# An antibody Fv against a bacterial sulfurtransferase

The starting design is an antibody Fv that sits on a largely helical patch of its target, a bacterial sulfurtransferase. Every structure and outcome described here is computed, not measured.

Target: MHTHPAVDKEGYLRELADWNEEVAEYLAQQENIKLNASHWEVINLLRNFYRRHQASPATRALINLVKRELGTKKGRSVYLMKLFRGSPAKTANKIAGLPKPDNCI

Starting design: VH: QVQLQESGPGLVKPSETLSLTCTVSGFSISKHNWHWVRQAPGKGLEWLGVIFSNGKTNYNTPFTSRLTISVDTSKNQFSLKLSSVTAADTAVYYCARLPFLDDTHWGQGTLVTVSS VL: EIVLTQSPDFQSVTPKEKVTITCRASQSVLSFFHWYQQKPDQSPKLLIKHATTLESGIPSRFSGSGSGTDFTLTINSLEAEDAATYYCQQDLSLPFTFGQGTKLEIK

Numbering is sequential along each chain. Binder residues are marked HC (heavy chain) or LC (light chain), and unmarked residues are the target's.

HC Asn33, HC Phe52 and HC Asn54 meet the stretch from Arg52 to Gln54, while HC Phe100 and HC Leu101 together cover Phe49, His53, Ala61 and Ile105. The light chain reaches Asn48, Arg52, Leu65, Arg68 and Glu69.

## His53 and the hydrophobic patch

What does HC Asn33Gln do in CDR-H1?

Prediction: It is strongly damaging. The asparagine hydrogen-bonds to the His53 backbone, whereas the glutamine variant cannot be placed reliably. An extra methylene probably carries the amide out of bonding position.

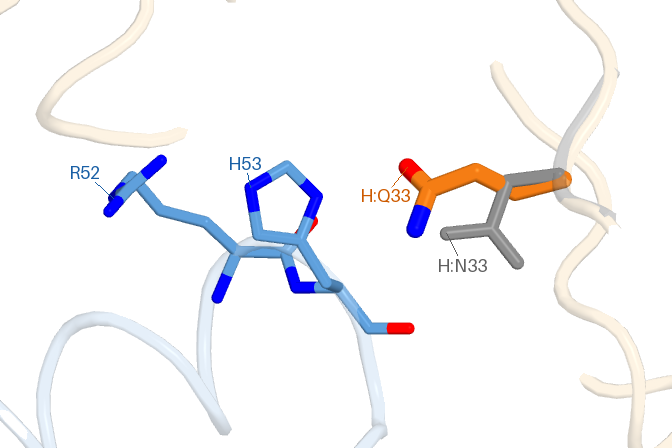
HC Asn33Gln overlaid on the earlier pose, with the old side chain gray, the new one orange, and target Arg52 and His53 blue. Here and below, any dashes link polar atoms that lie close in one sampled model; the discussion ignores those that don't recur across predictions.

How does HC Leu101Phe fare in CDR-H3?

Prediction: It is tolerated but not kept. The ring retains leucine's contacts with Ala61 and Ile105 and adds Phe49, while HC Phe100 loses Ile105. Gain and loss may cancel.

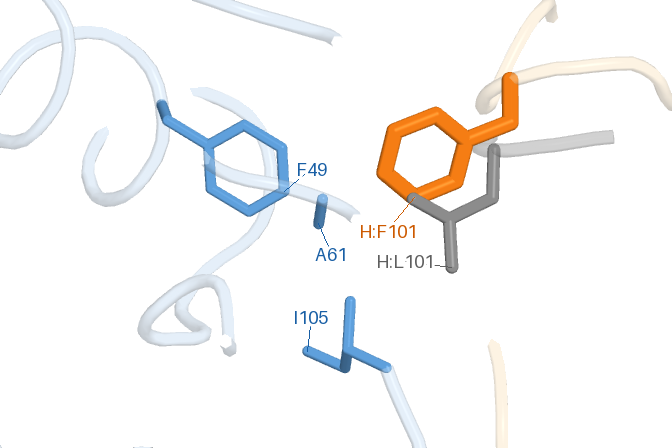
HC Leu101Phe with target Phe49, Ala61 and Ile105.

## The light chain at Arg68 and Asn48

What follows from LC His50Gln in CDR-L2?

Prediction: The effect is negative. Both side chains lie against Arg68, and glutamine even adds a hydrogen bond to it, so the contacts do not explain the decline.

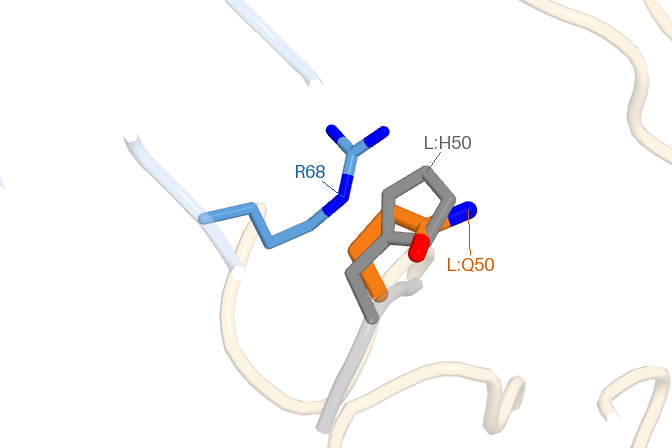
LC His50Gln with target Arg68.

What about LC Leu92Phe in CDR-L3?

Prediction: It is advantageous and gives the new running best. The backbone hydrogen bond to Asn48 persists and the ring now rests against that residue, although HC Phe100 loses Ile105. A flat ring may suit this spot better than a branched chain.

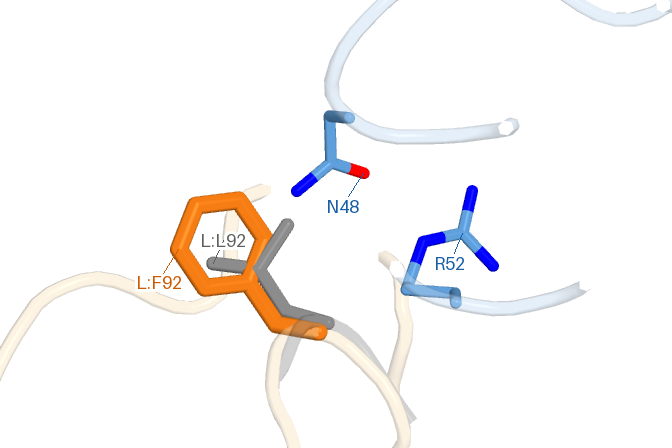
LC Leu92Phe with target Asn48 and Arg52.

## Around Arg52 and Gln54

What happens with HC Phe52Asn in CDR-H2?

Prediction: The effect is strongly negative. Phenylalanine spans Arg52, His53 and Gln54, and with asparagine no dependable arrangement emerges. A small polar amide probably cannot replace that broad surface.

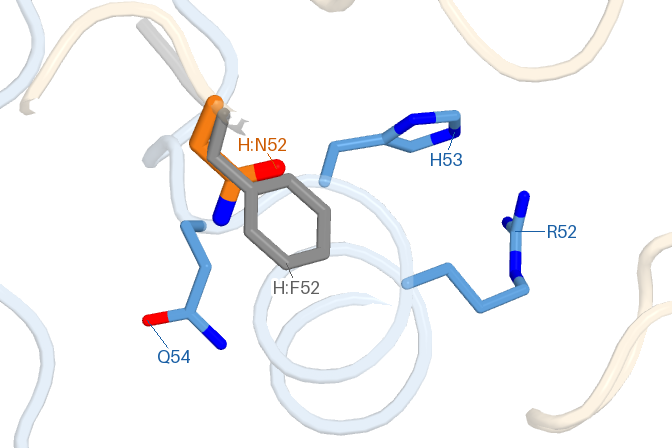
HC Phe52Asn overlaid on the earlier pose, with target Arg52, His53 and Gln54.

How does LC Phe32Tyr fare in CDR-L1?

Prediction: It is damaging. Either ring contacts Arg52, Leu65 and Glu69, so the partners offer no explanation. The added hydroxyl may be hard to accommodate.

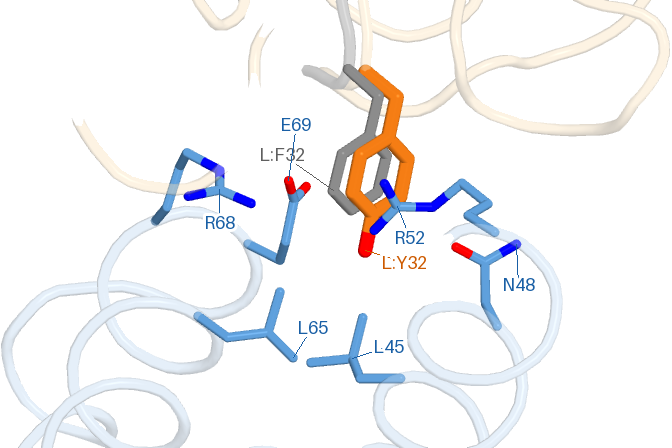
LC Phe32Tyr with target residues including Arg52, Leu65 and Glu69.

What does HC Lys56Asp do in CDR-H2?

Prediction: It is severely damaging. Lysine only grazes Gln54, yet the aspartate variant has no trustworthy placement. So faint a contact cannot account for this, though the charge reversal might disturb the loop or its electrostatics.

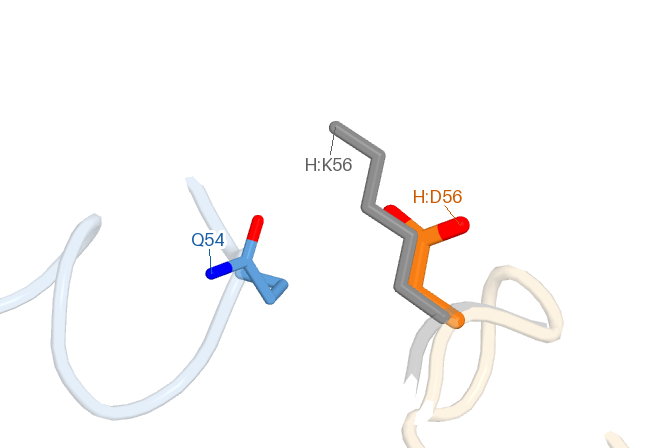
HC Lys56Asp with target Gln54.

## CDR-H3 and CDR-L1

What comes of HC Pro99Ile in CDR-H3?

Prediction: The effect is positive, and the substitution joins the running best. Both residues merely brush His53, but HC Phe100 regains Ile105 and LC His50 gains a hydrogen bond to Arg68. The benefit seems indirect, perhaps through the way isoleucine supports the loop.

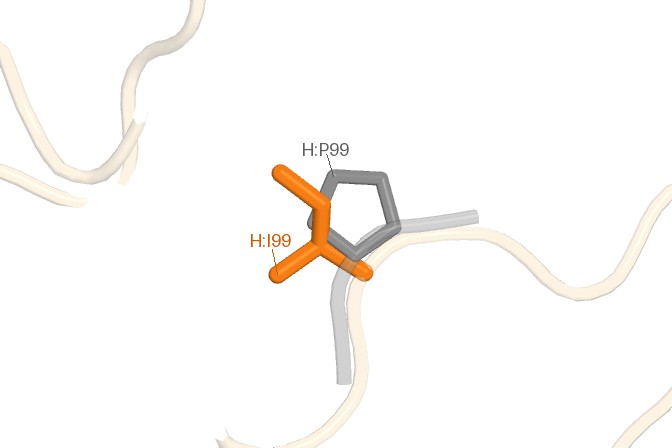
HC Pro99Ile, with no target residue near enough to show.

What does LC Phe32Met do?

Prediction: It is advantageous and is carried forward. Methionine keeps Arg52 and Glu69 and exchanges Leu65 for Asn48. Elsewhere, LC Asp91 gains a salt bridge to Arg52, LC Leu30 reaches Glu69, and HC Phe100 reaches Ala55. A flexible, uncharged chain may let the surfaces settle together more closely than a rigid ring does.

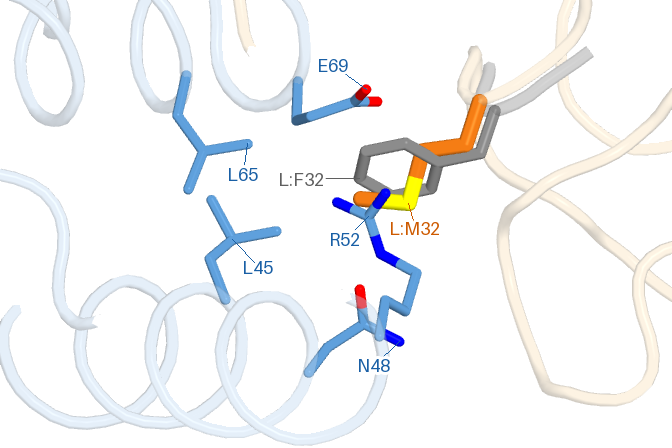
LC Phe32Met with target Leu45, Asn48, Arg52, Leu65 and Glu69.

How does LC Met32Tyr compare?

Prediction: The effect is strongly negative. Tyrosine touches Leu65 in place of Asn48, while HC Phe100 loses Ala55, HC Leu101 loses Ile105, and LC Leu30 loses Glu69. Its bulk appears to loosen the fit of both chains.

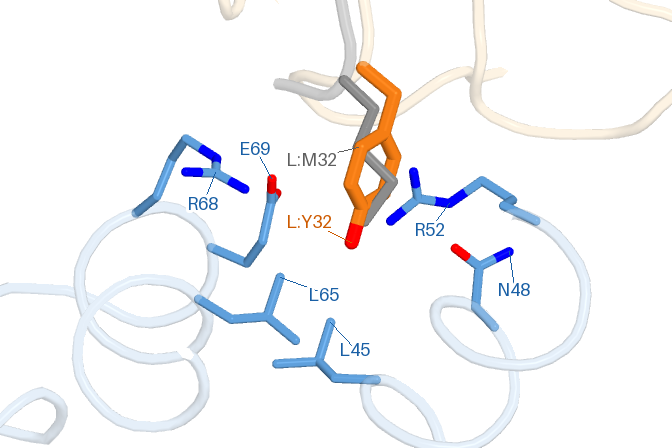
LC Met32Tyr with target residues including Asn48, Arg52, Leu65 and Glu69.

What follows from HC Ile99Ser?

Prediction: It is damaging. Serine, like isoleucine, hardly reaches His53. HC Leu101 picks up that residue, but HC Phe100 loses it along with Phe49 and Ala55. This suggests that the larger, nonpolar isoleucine helps position the neighbouring ring.

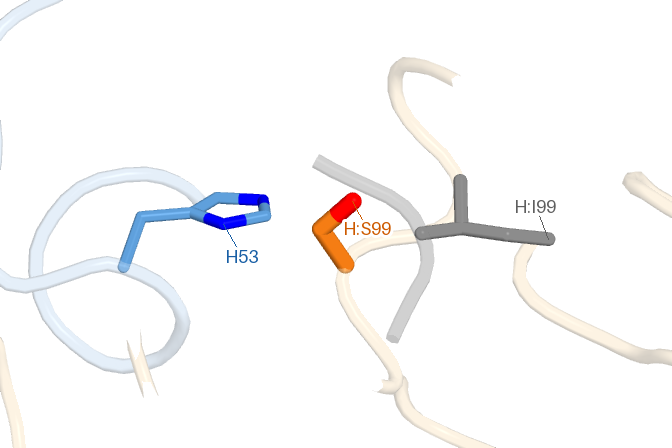
HC Ile99Ser with target His53.

## The light chain at Asn48, Arg52 and Glu69

What happens with LC Phe92Tyr?

Prediction: It is tolerated, and phenylalanine stays. Both the backbone hydrogen bond and the ring contact with Asn48 survive, so the hydroxyl seems to matter little.

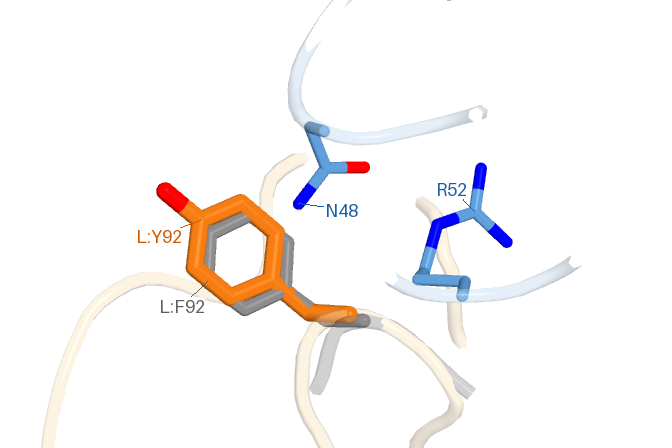
LC Phe92Tyr with target Asn48 and Arg52.

How does LC Met32Lys fare?

Prediction: It is severely damaging. Lysine forms a salt bridge with Glu69, but gives up methionine's contact with Asn48 and puts a positive charge beside Arg52. The bridge from LC Asp91 to Arg52 also disappears. Repulsion and that loss probably outweigh the new pairing.

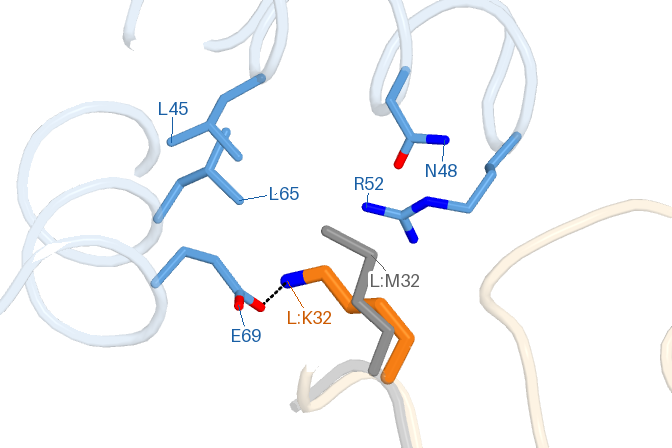
LC Met32Lys with target residues including Asn48, Arg52 and Glu69.

What does LC Asp91Gln do in CDR-L3?

Prediction: The effect is strongly negative. Aspartate holds Arg52 through a backbone hydrogen bond and a salt bridge, whereas neutral glutamine makes no lasting target contact. The binder shifts, HC Phe100 loses Ala55, and HC Leu101 loses Ile105. The charge pair likely anchors the wider interface.

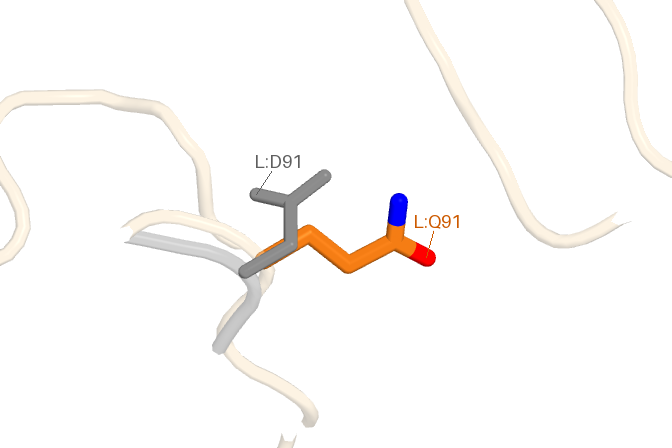
LC Asp91Gln, with the old binder overlaid on the new pose and no target residue near enough to show.

What about LC Ser31Lys in CDR-L1?

Prediction: The effect is neutral, and serine stays. The side-chain hydrogen bond to Glu69 goes while the backbone one remains, suggesting that the hydroxyl is dispensable.

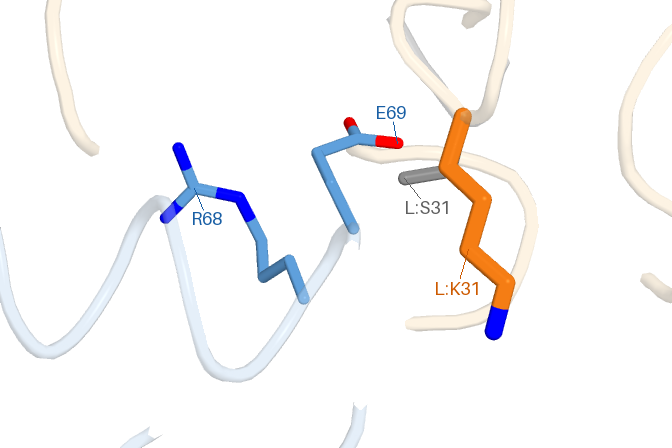
LC Ser31Lys with target Arg68 and Glu69.

## Cys104 and the stretch from Asn48 to Gln54

What comes of HC Lys31Arg in CDR-H1?

Prediction: It is tolerated but not adopted. Lysine scarcely meets Cys104, while arginine lies against it with the same charge. The extra contact apparently adds little.

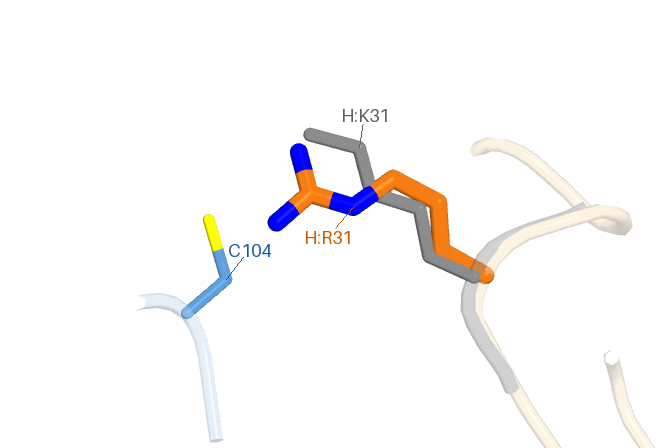
HC Lys31Arg with target Cys104.

How does LC Phe92His compare?

Prediction: The effect is neutral, leaving the running best unchanged. Histidine keeps the backbone hydrogen bond to Asn48 without phenylalanine's side-chain contact. That contact alone is therefore unlikely to explain phenylalanine's advantage over leucine.

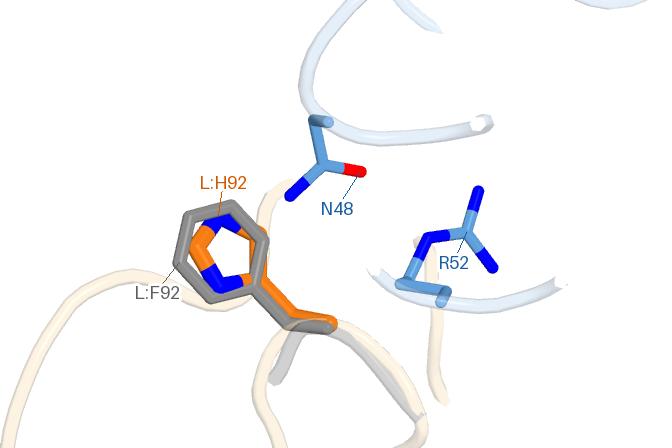
LC Phe92His with target Asn48 and Arg52.

What does HC Phe52Tyr do?

Prediction: It is tolerated but not carried forward. The ring still covers Arg52, His53 and Gln54, and tyrosine adds a hydrogen bond to the Arg52 backbone, while HC Asn54 stops packing against Gln54. The shared aromatic surface seems to be what counts.

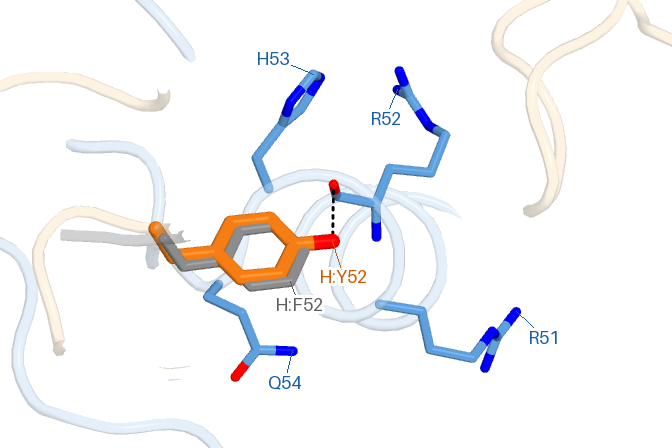
HC Phe52Tyr with target Arg51, Arg52, His53 and Gln54.

## The whole interface

The best design overall combines LC Leu92Phe, HC Pro99Ile and LC Phe32Met. Their joint predicted effect is strongly positive relative to the start, and the interface is modelled with confidence.

Final design: VH: QVQLQESGPGLVKPSETLSLTCTVSGFSISKHNWHWVRQAPGKGLEWLGVIFSNGKTNYNTPFTSRLTISVDTSKNQFSLKLSSVTAADTAVYYCARLIFLDDTHWGQGTLVTVSS VL: EIVLTQSPDFQSVTPKEKVTITCRASQSVLSMFHWYQQKPDQSPKLLIKHATTLESGIPSRFSGSGSGTDFTLTINSLEAEDAATYYCQQDFSLPFTFGQGTKLEIK

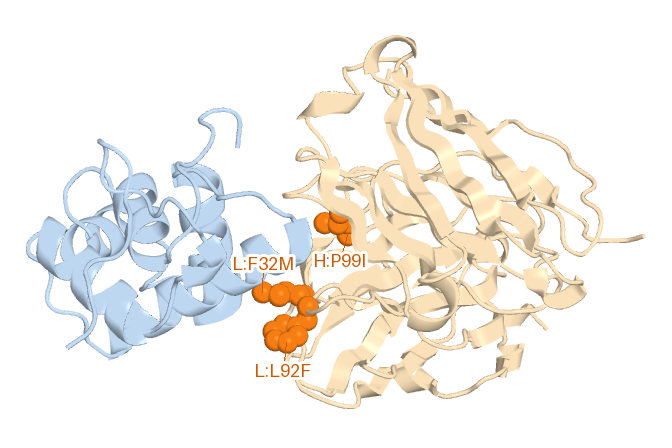
The final complex, with the target pale blue, the binder pale orange, and side chains that differ from the start as orange spheres.

The predictions favor a binder built around Arg52 and His53. On the light chain, that means acidic LC Asp91 pairing with Arg52, flexible and uncharged LC Met32 beside it, and a ring at LC position 92, whose backbone bonds to Asn48. On the heavy chain, they favor the short amide of HC Asn33, an aromatic ring at HC position 52, and nonpolar HC Ile99 next to HC Phe100 and HC Leu101, which cover Phe49 and Ile105.

They disfavor tyrosine or lysine at LC position 32, small polar residues at HC positions 52 and 99, aspartate at HC position 56, and glutamine in place of HC Asn33, LC His50 or LC Asp91. In these models, an added hydrogen bond or salt bridge is no guarantee of improvement, so each substitution is best judged together with its effect on the surrounding contacts.